# A nanobody against dynein light chain

The target is dynein light chain from Pan troglodytes: CDRKAVIKYADMSEEMQQDSVECAAQALEKYNIEDTAAHIKKEFDKKYNPTWSCVVRRNFGSYLTHETKHFIYFYLGQVAILLFKSS

The starting nanobody, numbered sequentially like the target: QVQLVETGGGLVQAGGSLRLSCVASGGTDSIIPMGWFRQAPGKERDFVAGIFLPIDHTYYQDSVKGRFTISRDNAKNTVYLQMNSLKPEDTAVYYCKAGVEDSDGSPDTYDVWGRGTLVTVSS

The predicted pose of the binder on its target:
Amino acid sequence: CDRKAVIKYADMSEEMQQDSVECAAQALEKYNIEDTAAHIKKEFDKKYNPTWSCVVRRNFGSYLTHETKHFIYFYLGQVAILLFKSS
Amino acid sequence: QVQLVETGGGLVQAGGSLRLSCVASGGTDSIIPMGWFRQAPGKERDFVAGIFLPIDHTYYQDSVKGRFTISRDNAKNTVYLQMNSLKPEDTAVYYCKAGVEDSDGSPDTYDVWGRGTLVTVSS
Repeated sequence: CDRKAVIKYADMSEEMQQDSVECAAQALEKYNIEDTAAHIKKEFDKKYNPTWSCVVRRNFGSYLTHETKHFIYFYLGQVAILLFKSS
Repeated sequence: QVQLVETGGGLVQAGGSLRLSCVASGGTDSIIPMGWFRQAPGKERDFVAGIFLPIDHTYYQDSVKGRFTISRDNAKNTVYLQMNSLKPEDTAVYYCKAGVEDSDGSPDTYDVWGRGTLVTVSS
């Protein structure tokens, strides 16, 4: 399945951005939407240290956090993904 | 459609403070980031500060970090720029910008700019 990746907004290294897209693409091949988000968080907590949060879908709402270190907002096809790190 | 109106500009002495406001109207649920840019006479429009609304992630150009603070109201339709310790170098027309998603499920976005508000910092 070939999903077009479009990075919309990001504040993280290009390497992390590429990892985000690759991790999400692999997760979407194996998991439903809810499990995809959990998988991405788990992989990023492991590779880049806790604490990451991942939301898949457009309805993000407001998230209470004191400080965010990194984030990326991107699409894979029509699936919107927000991945961010709280301090 | 989304419209942005800036207020709060004016004349202030060096070392002083101003608070700019940007009020968004028309389809504001589609706005993802908002930010401030400035253009001094004869120069290109430069980034100043931005906020990614879903998580309130803020970011600043180095020259204003520690002096300027971007924030928003609870309704997410107004973004503020608190400018402290103003310098003559901060003199510019300040513009509000919003990134707007065209529709759900589409990666297309477009930018909306405000009309600008003049900030003059005298020495």

All structures and binding effects here are computed predictions, and none has been measured.

## CDR1 and CDR2 around target Y9

Step 1 combines F52→W in CDR2 with D104→E in CDR3, and the model suggests that the pair diminishes binding. In the starting design, F52 rests against target Y9, F71, Y73 and L82, while D104 forms a salt bridge with target R58. The variant cannot be placed reliably. Tryptophan may crowd this hydrophobic patch, but the longer acid could also be responsible.

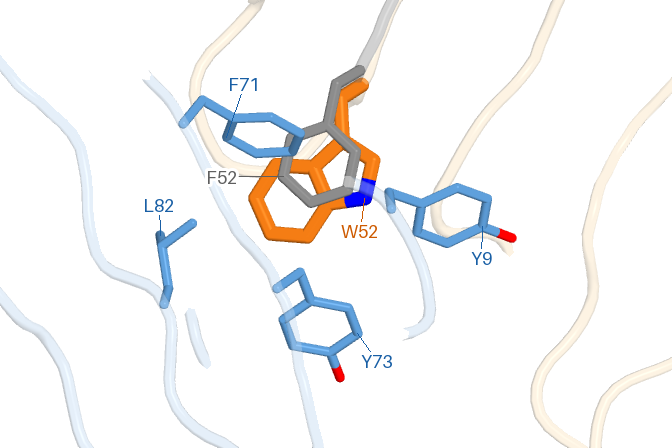
F52→W beside target Y9, F71, Y73 and L82, with the old side chain gray, the new one orange and the target's residues blue. Throughout, dashed lines are the polar contacts of just the one model drawn; the discussion ignores those that don't recur across predictions.

After I32→R in step 2, the predicted affinity is about the same. This CDR1 isoleucine leans on target Y9, whereas arginine only grazes target Y9, F60 and Y73. New contacts from binder I55 to target L82 and binder H57 to target D11 may compensate. I32 stays.

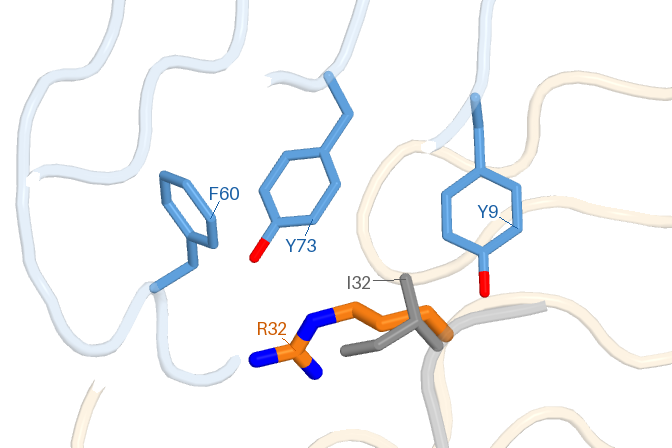
I32→R beside target Y9, F60 and Y73.

In step 3, predicted binding for F52→L seems weaker than for the best design so far. No dependable pose emerges, so F52 stays. Leucine is also hydrophobic, but its short, branched shape may fit poorly among target F71, Y73 and L82.

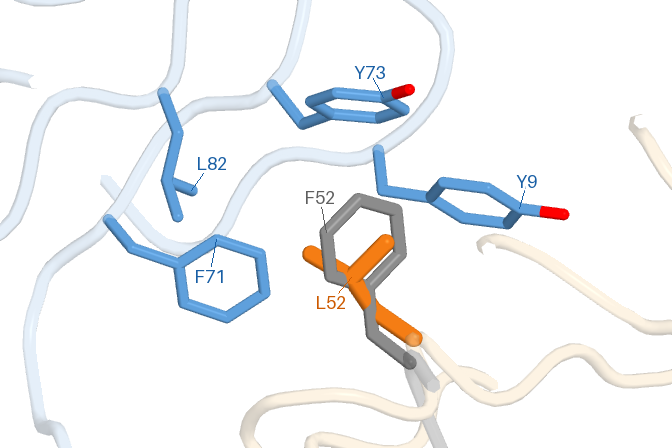
F52→L beside target Y9, F71, Y73 and L82.

## CDR3 near target K8, R58 and Y75

Adding S103→V, G105→P, S106→D and T109→S in step 4 is expected to weaken binding. Binder S103 and G105 have little contact to lose, but the S106 backbone hydrogen-bonds to target Y75, and T109 to target K8. The variant's pose is uncertain and the set is dropped. Proline may restrict the loop, though no single cause can be isolated.

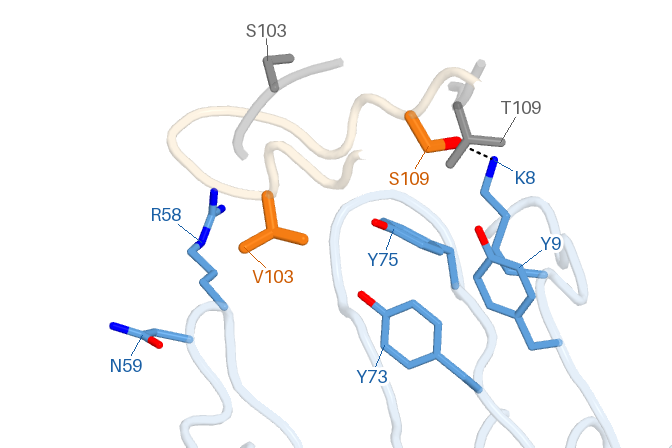
T109→S and S103→V near target K8, Y9, R58 and Y75.

For D104→W in step 5, the computed verdict is essentially unchanged binding. Tryptophan gives up the salt bridge to target R58 but still lies against it, as aromatic rings often do with arginine. The charge pair therefore looks replaceable. The starting design remains the best design so far.

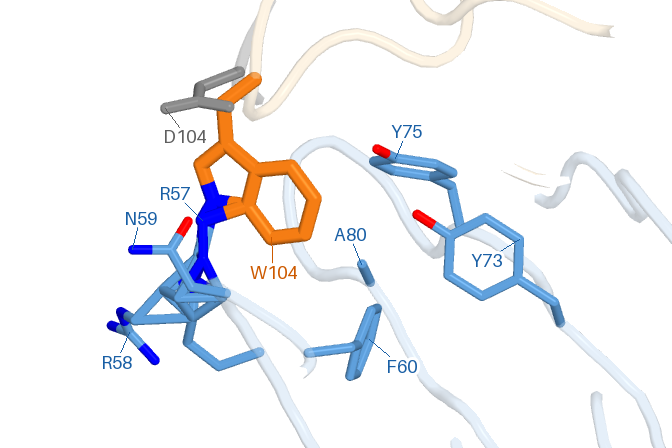
D104→W near target R57, R58, N59 and F60.

## The loops facing target Y9, T68 and Y75

According to the model, P33→W in step 6 likely enhances binding. Both residues touch target Y9 from CDR1, but tryptophan offers the tyrosine a broader surface, which may explain the gain. Binder Y59 now meets target D11, and binder P107 reaches target Q78 while losing its backbone hydrogen bond to target K8. W33 is carried forward.

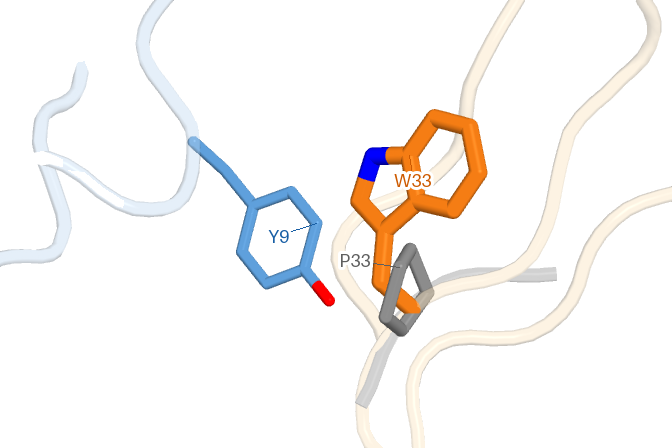
P33→W beside target Y9.

After H57→K and S106→A in step 7, the predicted affinity is much lower. Binder H57, in CDR2, hydrogen-bonds to target D11 and T68, including the T68 backbone, and nestles against target K69 and F71. Binder S106 only brushes target Q78. The variant has no trustworthy pose and is dropped. Losing histidine is the likelier cause, since lysine cannot copy the ring's shape or its pairing of hydrogen-bond donor and acceptor.

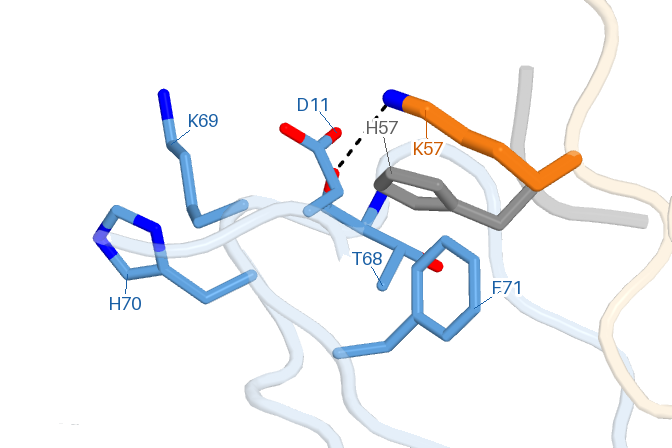
H57→K among target D11, T68, K69, H70 and F71.

In step 8, modelled binding with W33→D and S106→G appears weaker than for the best design so far. D33 still touches target Y9 and adds a hydrogen bond to it, while the G106 backbone bonds to target Y75. Among other shifts, binder I55 leaves target Y63, and binder H57 loses its bond to the target T68 backbone. The new polar contacts apparently do not repay the lost ring and the disturbed CDR2, so W33 and S106 stay.

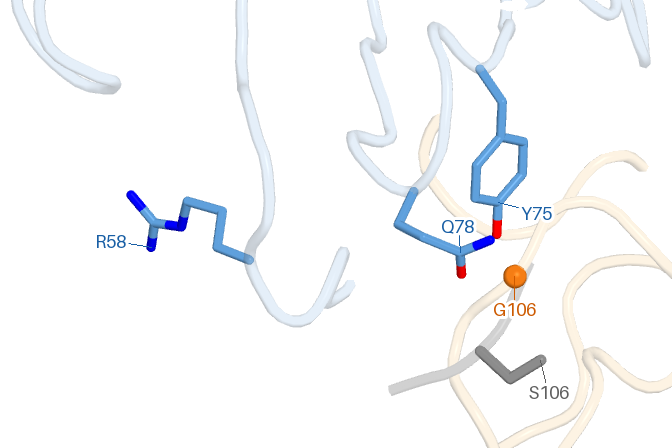
S106→G near target R58, Y75 and Q78.

Adding E101→Q, G105→D, P107→L and T109→D in step 9 should make binding tighter, by prediction. In CDR3, Q101 keeps a hydrogen bond to target Y73 but loses the one to target Y75. D109 takes up Y75, hydrogen-bonding and resting against it, where threonine engages target K8. L107 preserves proline's contacts with target Y75 and Q78, and D105 finds no lasting partner. Extra negative charge may suit this arginine-bearing region, but the credit belongs to the whole set, which is carried forward.

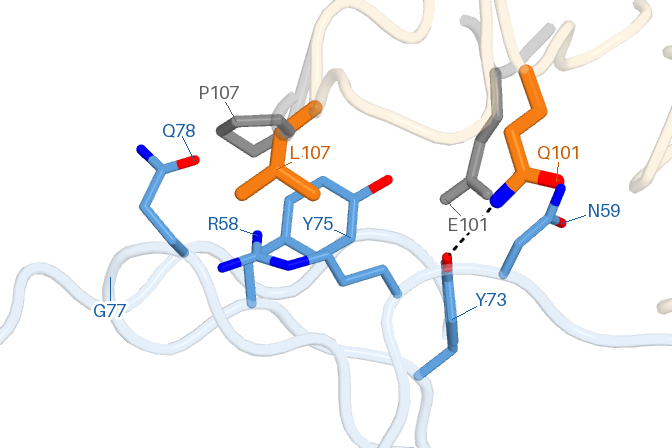
P107→L and E101→Q near target R58, Y73, Y75 and Q78.

## The hydrophobic patch around target F71

Step 10 brings I32→V, I55→R, L107→T and D111→N, and the computed verdict is greatly weakened binding. Binder I55, in CDR2, sits against target Y63, F71 and F84, a poor setting for a charged side chain. Valine also shortens the contact with target Y9 and Y73, and threonine offers less hydrophobic surface to target Y75. Binder D111 hardly reaches the target. With no reliable pose, these explanations remain guesses, and the set is dropped.

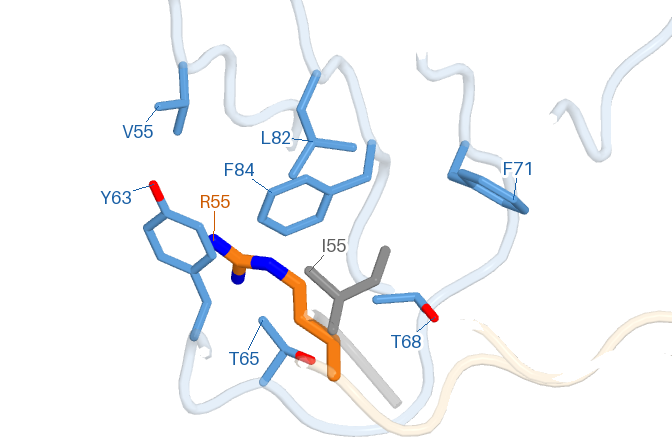
I55→R laid onto the earlier design's pose, near target Y63, T65, F71 and F84.

The model indicates that I55→F with D104→Q in step 11 likely diminishes binding. Phenylalanine touches target T68, L82 and F84, but loses isoleucine's contacts with target Y63 and F71 and its backbone hydrogen bond to target T65. Q104 loses aspartate's hydrogen bond to target N59. The larger ring seems to sit differently in the patch, though either loss could matter. Neither substitution is kept.

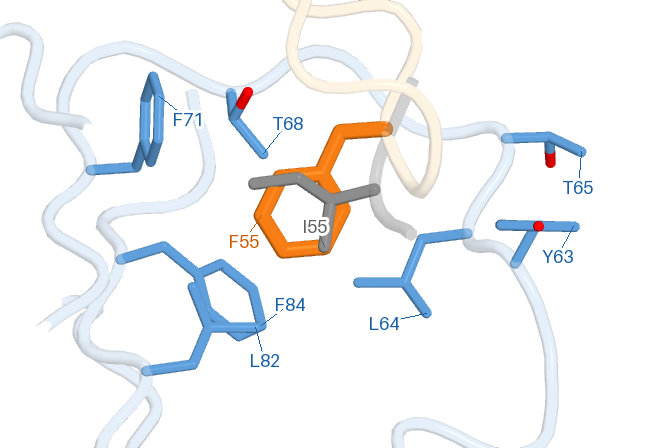
I55→F near target Y63, T65, T68, F71, L82 and F84.

After F52→L, I55→F, L107→N and D109→N in step 12, the expected affinity is far lower. The first two reshape the binder's contacts around target F71, and the others alter those with target Y75. The model cannot settle on a pose, and the variant is discarded. F52→L is already unfavorable alone, so this says little about the asparagines.

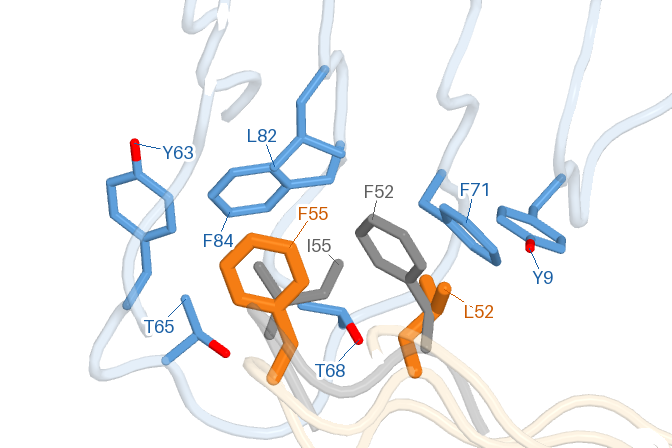
I55→F and F52→L laid onto the earlier design's pose, near target Y9, Y63, F71, L82 and F84.

In step 13, predicted binding with H57→F and D109→F looks much weaker than for the best design so far. Phenylalanine cannot make the side-chain hydrogen bonds that H57 gives to target D11 and T68, or that D109 gives to target Y75. The pose is unresolved and both are dropped. Taken with step 7, this suggests that neither a positive charge nor a ring is enough at binder position 57.

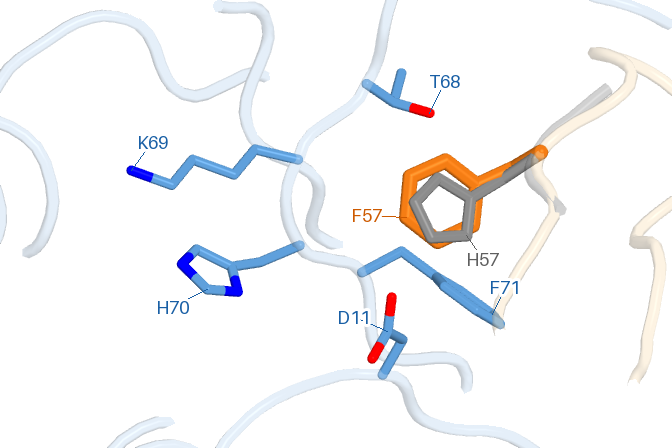
H57→F laid onto the earlier design's pose, among target D11, T68, K69 and F71.

Adding F52→M and G99→S in step 14 is predicted to tighten binding. Methionine retains target F71, Y73 and L82 but releases target Y9, as does binder I32. In CDR3, S99 touches and hydrogen-bonds to Y9, which glycine scarcely reaches. Binder K97 also bonds to Y9, binder D111 gains a salt bridge with target K8, and binder I55 meets target T68. Flexible, unbranched methionine may adapt where leucine cannot, although its share of the gain is unknown. Both substitutions are carried forward.

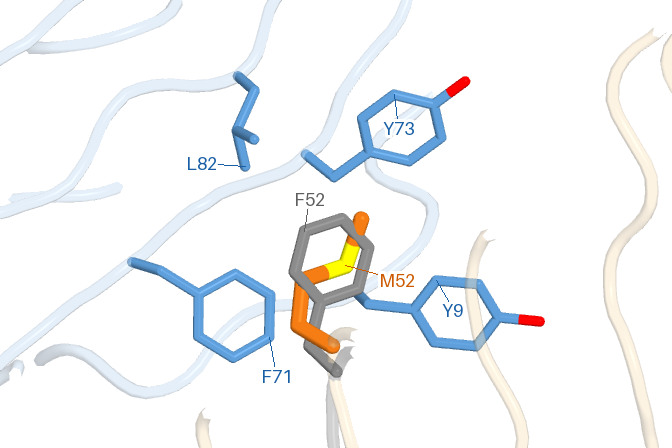
F52→M beside target Y9, F71, Y73 and L82.

## CDR3 beside target Q78 and R58

For L107→D in step 15, the computed verdict is sharply weakened binding. Leucine lies against target Q78, and the aspartate variant cannot be positioned with confidence. The site accepts proline and leucine, so it may prefer a nonpolar residue. Another acid near binder D105 and D109 could also strain the loop. L107 stays.

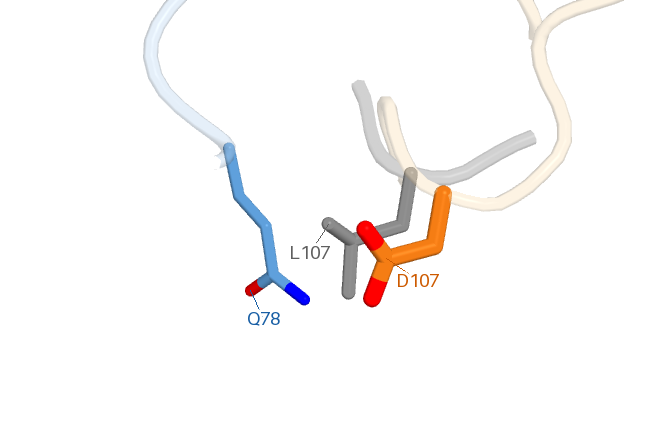
L107→D laid onto the earlier design's pose, beside target Q78.

By the model's account, D102→G in step 16 likely enhances binding. The D102 backbone hydrogen-bonds to target R58, which glycine only skims, so the local contact does not explain the gain. Glycine may instead let CDR3 settle, since binder S106 now rests against target Y75 and Q78. The gain comes despite binder K97 approaching the like charge of target K8. G102 is carried forward.

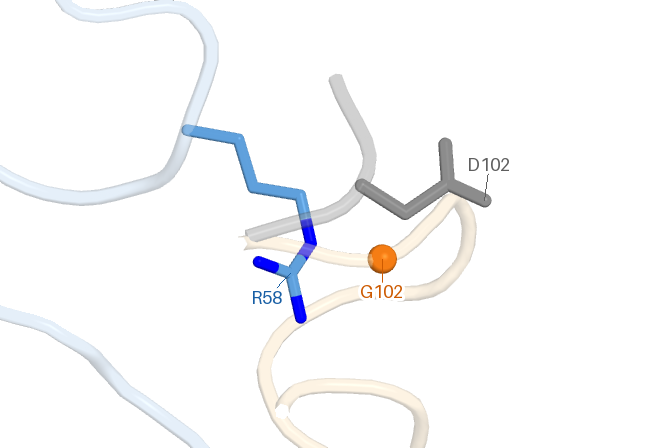
D102→G beside target R58.

## CDR2 and CDR3 from target Y63 to Y75

After I55→V, Y59→Q, S103→G and D109→E in step 17, the modelled affinity is much lower. Valine offers less surface to target T68, F71 and F84, and glutamine removes a ring lying against target D11 and F71. Binder S103 makes little contact. D109 by now bridges to target R58 while bonding to target Y75, a spacing that glutamate may overshoot. No credible pose is available to separate these effects, and the set is dropped.

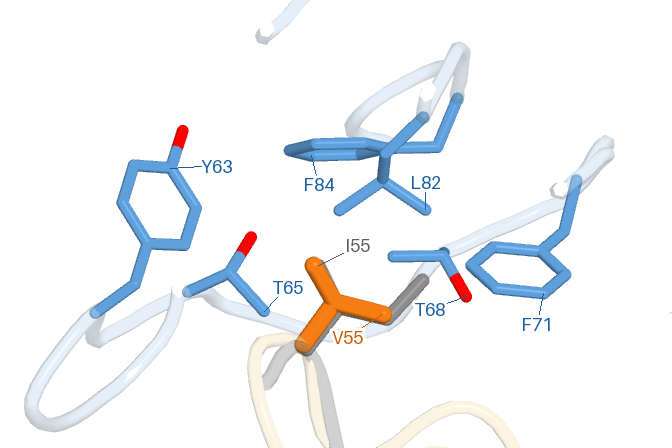
I55→V near target Y63, T68, F71 and F84.

In step 18, predicted binding with P54→M and I55→Y seems far weaker than for the best design so far. Binder P54 fits against target F60 and Y63 and shares a backbone-to-backbone hydrogen bond with Y63. Methionine may loosen that turn, while tyrosine may overfill the space beside target F71 and F84. The variant's placement is doubtful, and neither substitution is kept.

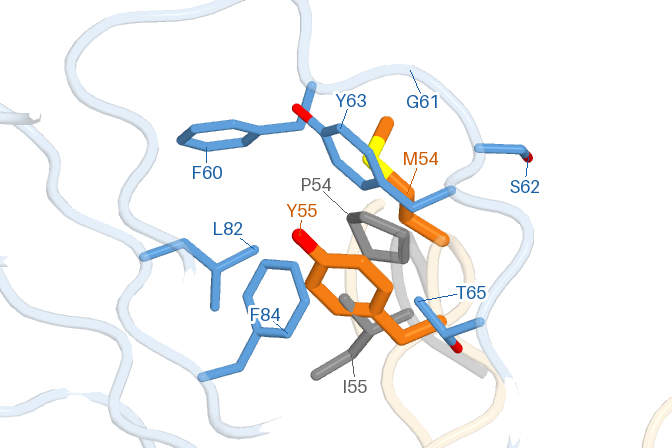
I55→Y and P54→M laid onto the earlier design's pose, near target F60, Y63, L82 and F84.

Adding S106→T and D109→L in step 19 is expected to make binding much weaker. Leucine can form neither aspartate's salt bridge to target R58 nor its hydrogen bond to target Y75. Threonine's extra methyl may crowd the place where serine meets target Y75 and bonds to the target Q78 backbone. The model finds no convincing pose, and the pair is dropped.

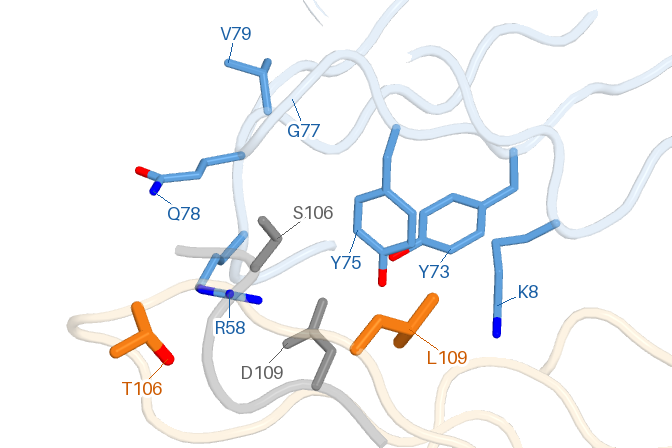
D109→L and S106→T laid onto the earlier design's pose, near target R58, Y75 and Q78.

## The whole interface

The best design overall comes from step 16 and carries P33→W, F52→M, G99→S, E101→Q, D102→G, G105→D, P107→L and T109→D. It has a confidently modelled interface and is predicted to bind far better than the start.

Its sequence is: QVQLVETGGGLVQAGGSLRLSCVASGGTDSIIWMGWFRQAPGKERDFVAGIMLPIDHTYYQDSVKGRFTISRDNAKNTVYLQMNSLKPEDTAVYYCKASVQGSDDSLDDYDVWGRGTLVTVSS

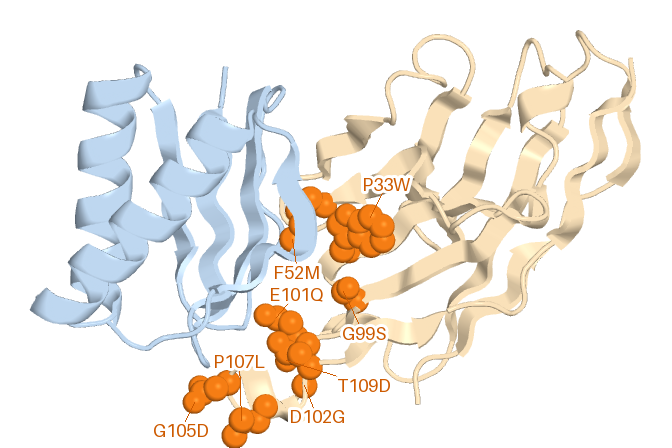
The final complex, with the target pale blue, the binder pale orange and the side chains that differ from the start as orange spheres.

The predictions favor closely fitted hydrophobic side chains in CDR2. Binder M52 and I55 together cover target F71, Y73, L82 and F84, while P54 meets target F60 and Y63 and Y59 lies over target D11 and F71. Beside them, binder H57 supplies a ring that hydrogen-bonds to target D11 and T68. Target Y9 appears to suit a broad aromatic at binder position 33, with hydrogen bonds from binder S99 and K97.

In CDR3, the predictions favor glycine at 102, a small polar serine at 106 and a nonpolar residue at 107 beside target Q78. Binder aspartates 105, 109 and 111 pair with target R57, R58 and K8 respectively, and D109 also holds target Y75. Binder positions 32 and 104 look more tolerant, at least in the starting design.

The clearest substitutions to avoid are leucine at 52 and aspartate at 107, each predicted to be unfavorable alone. Every variant that replaces I55, H57 or D109 also fares worse, though always alongside other changes, so the predictions favor keeping all three.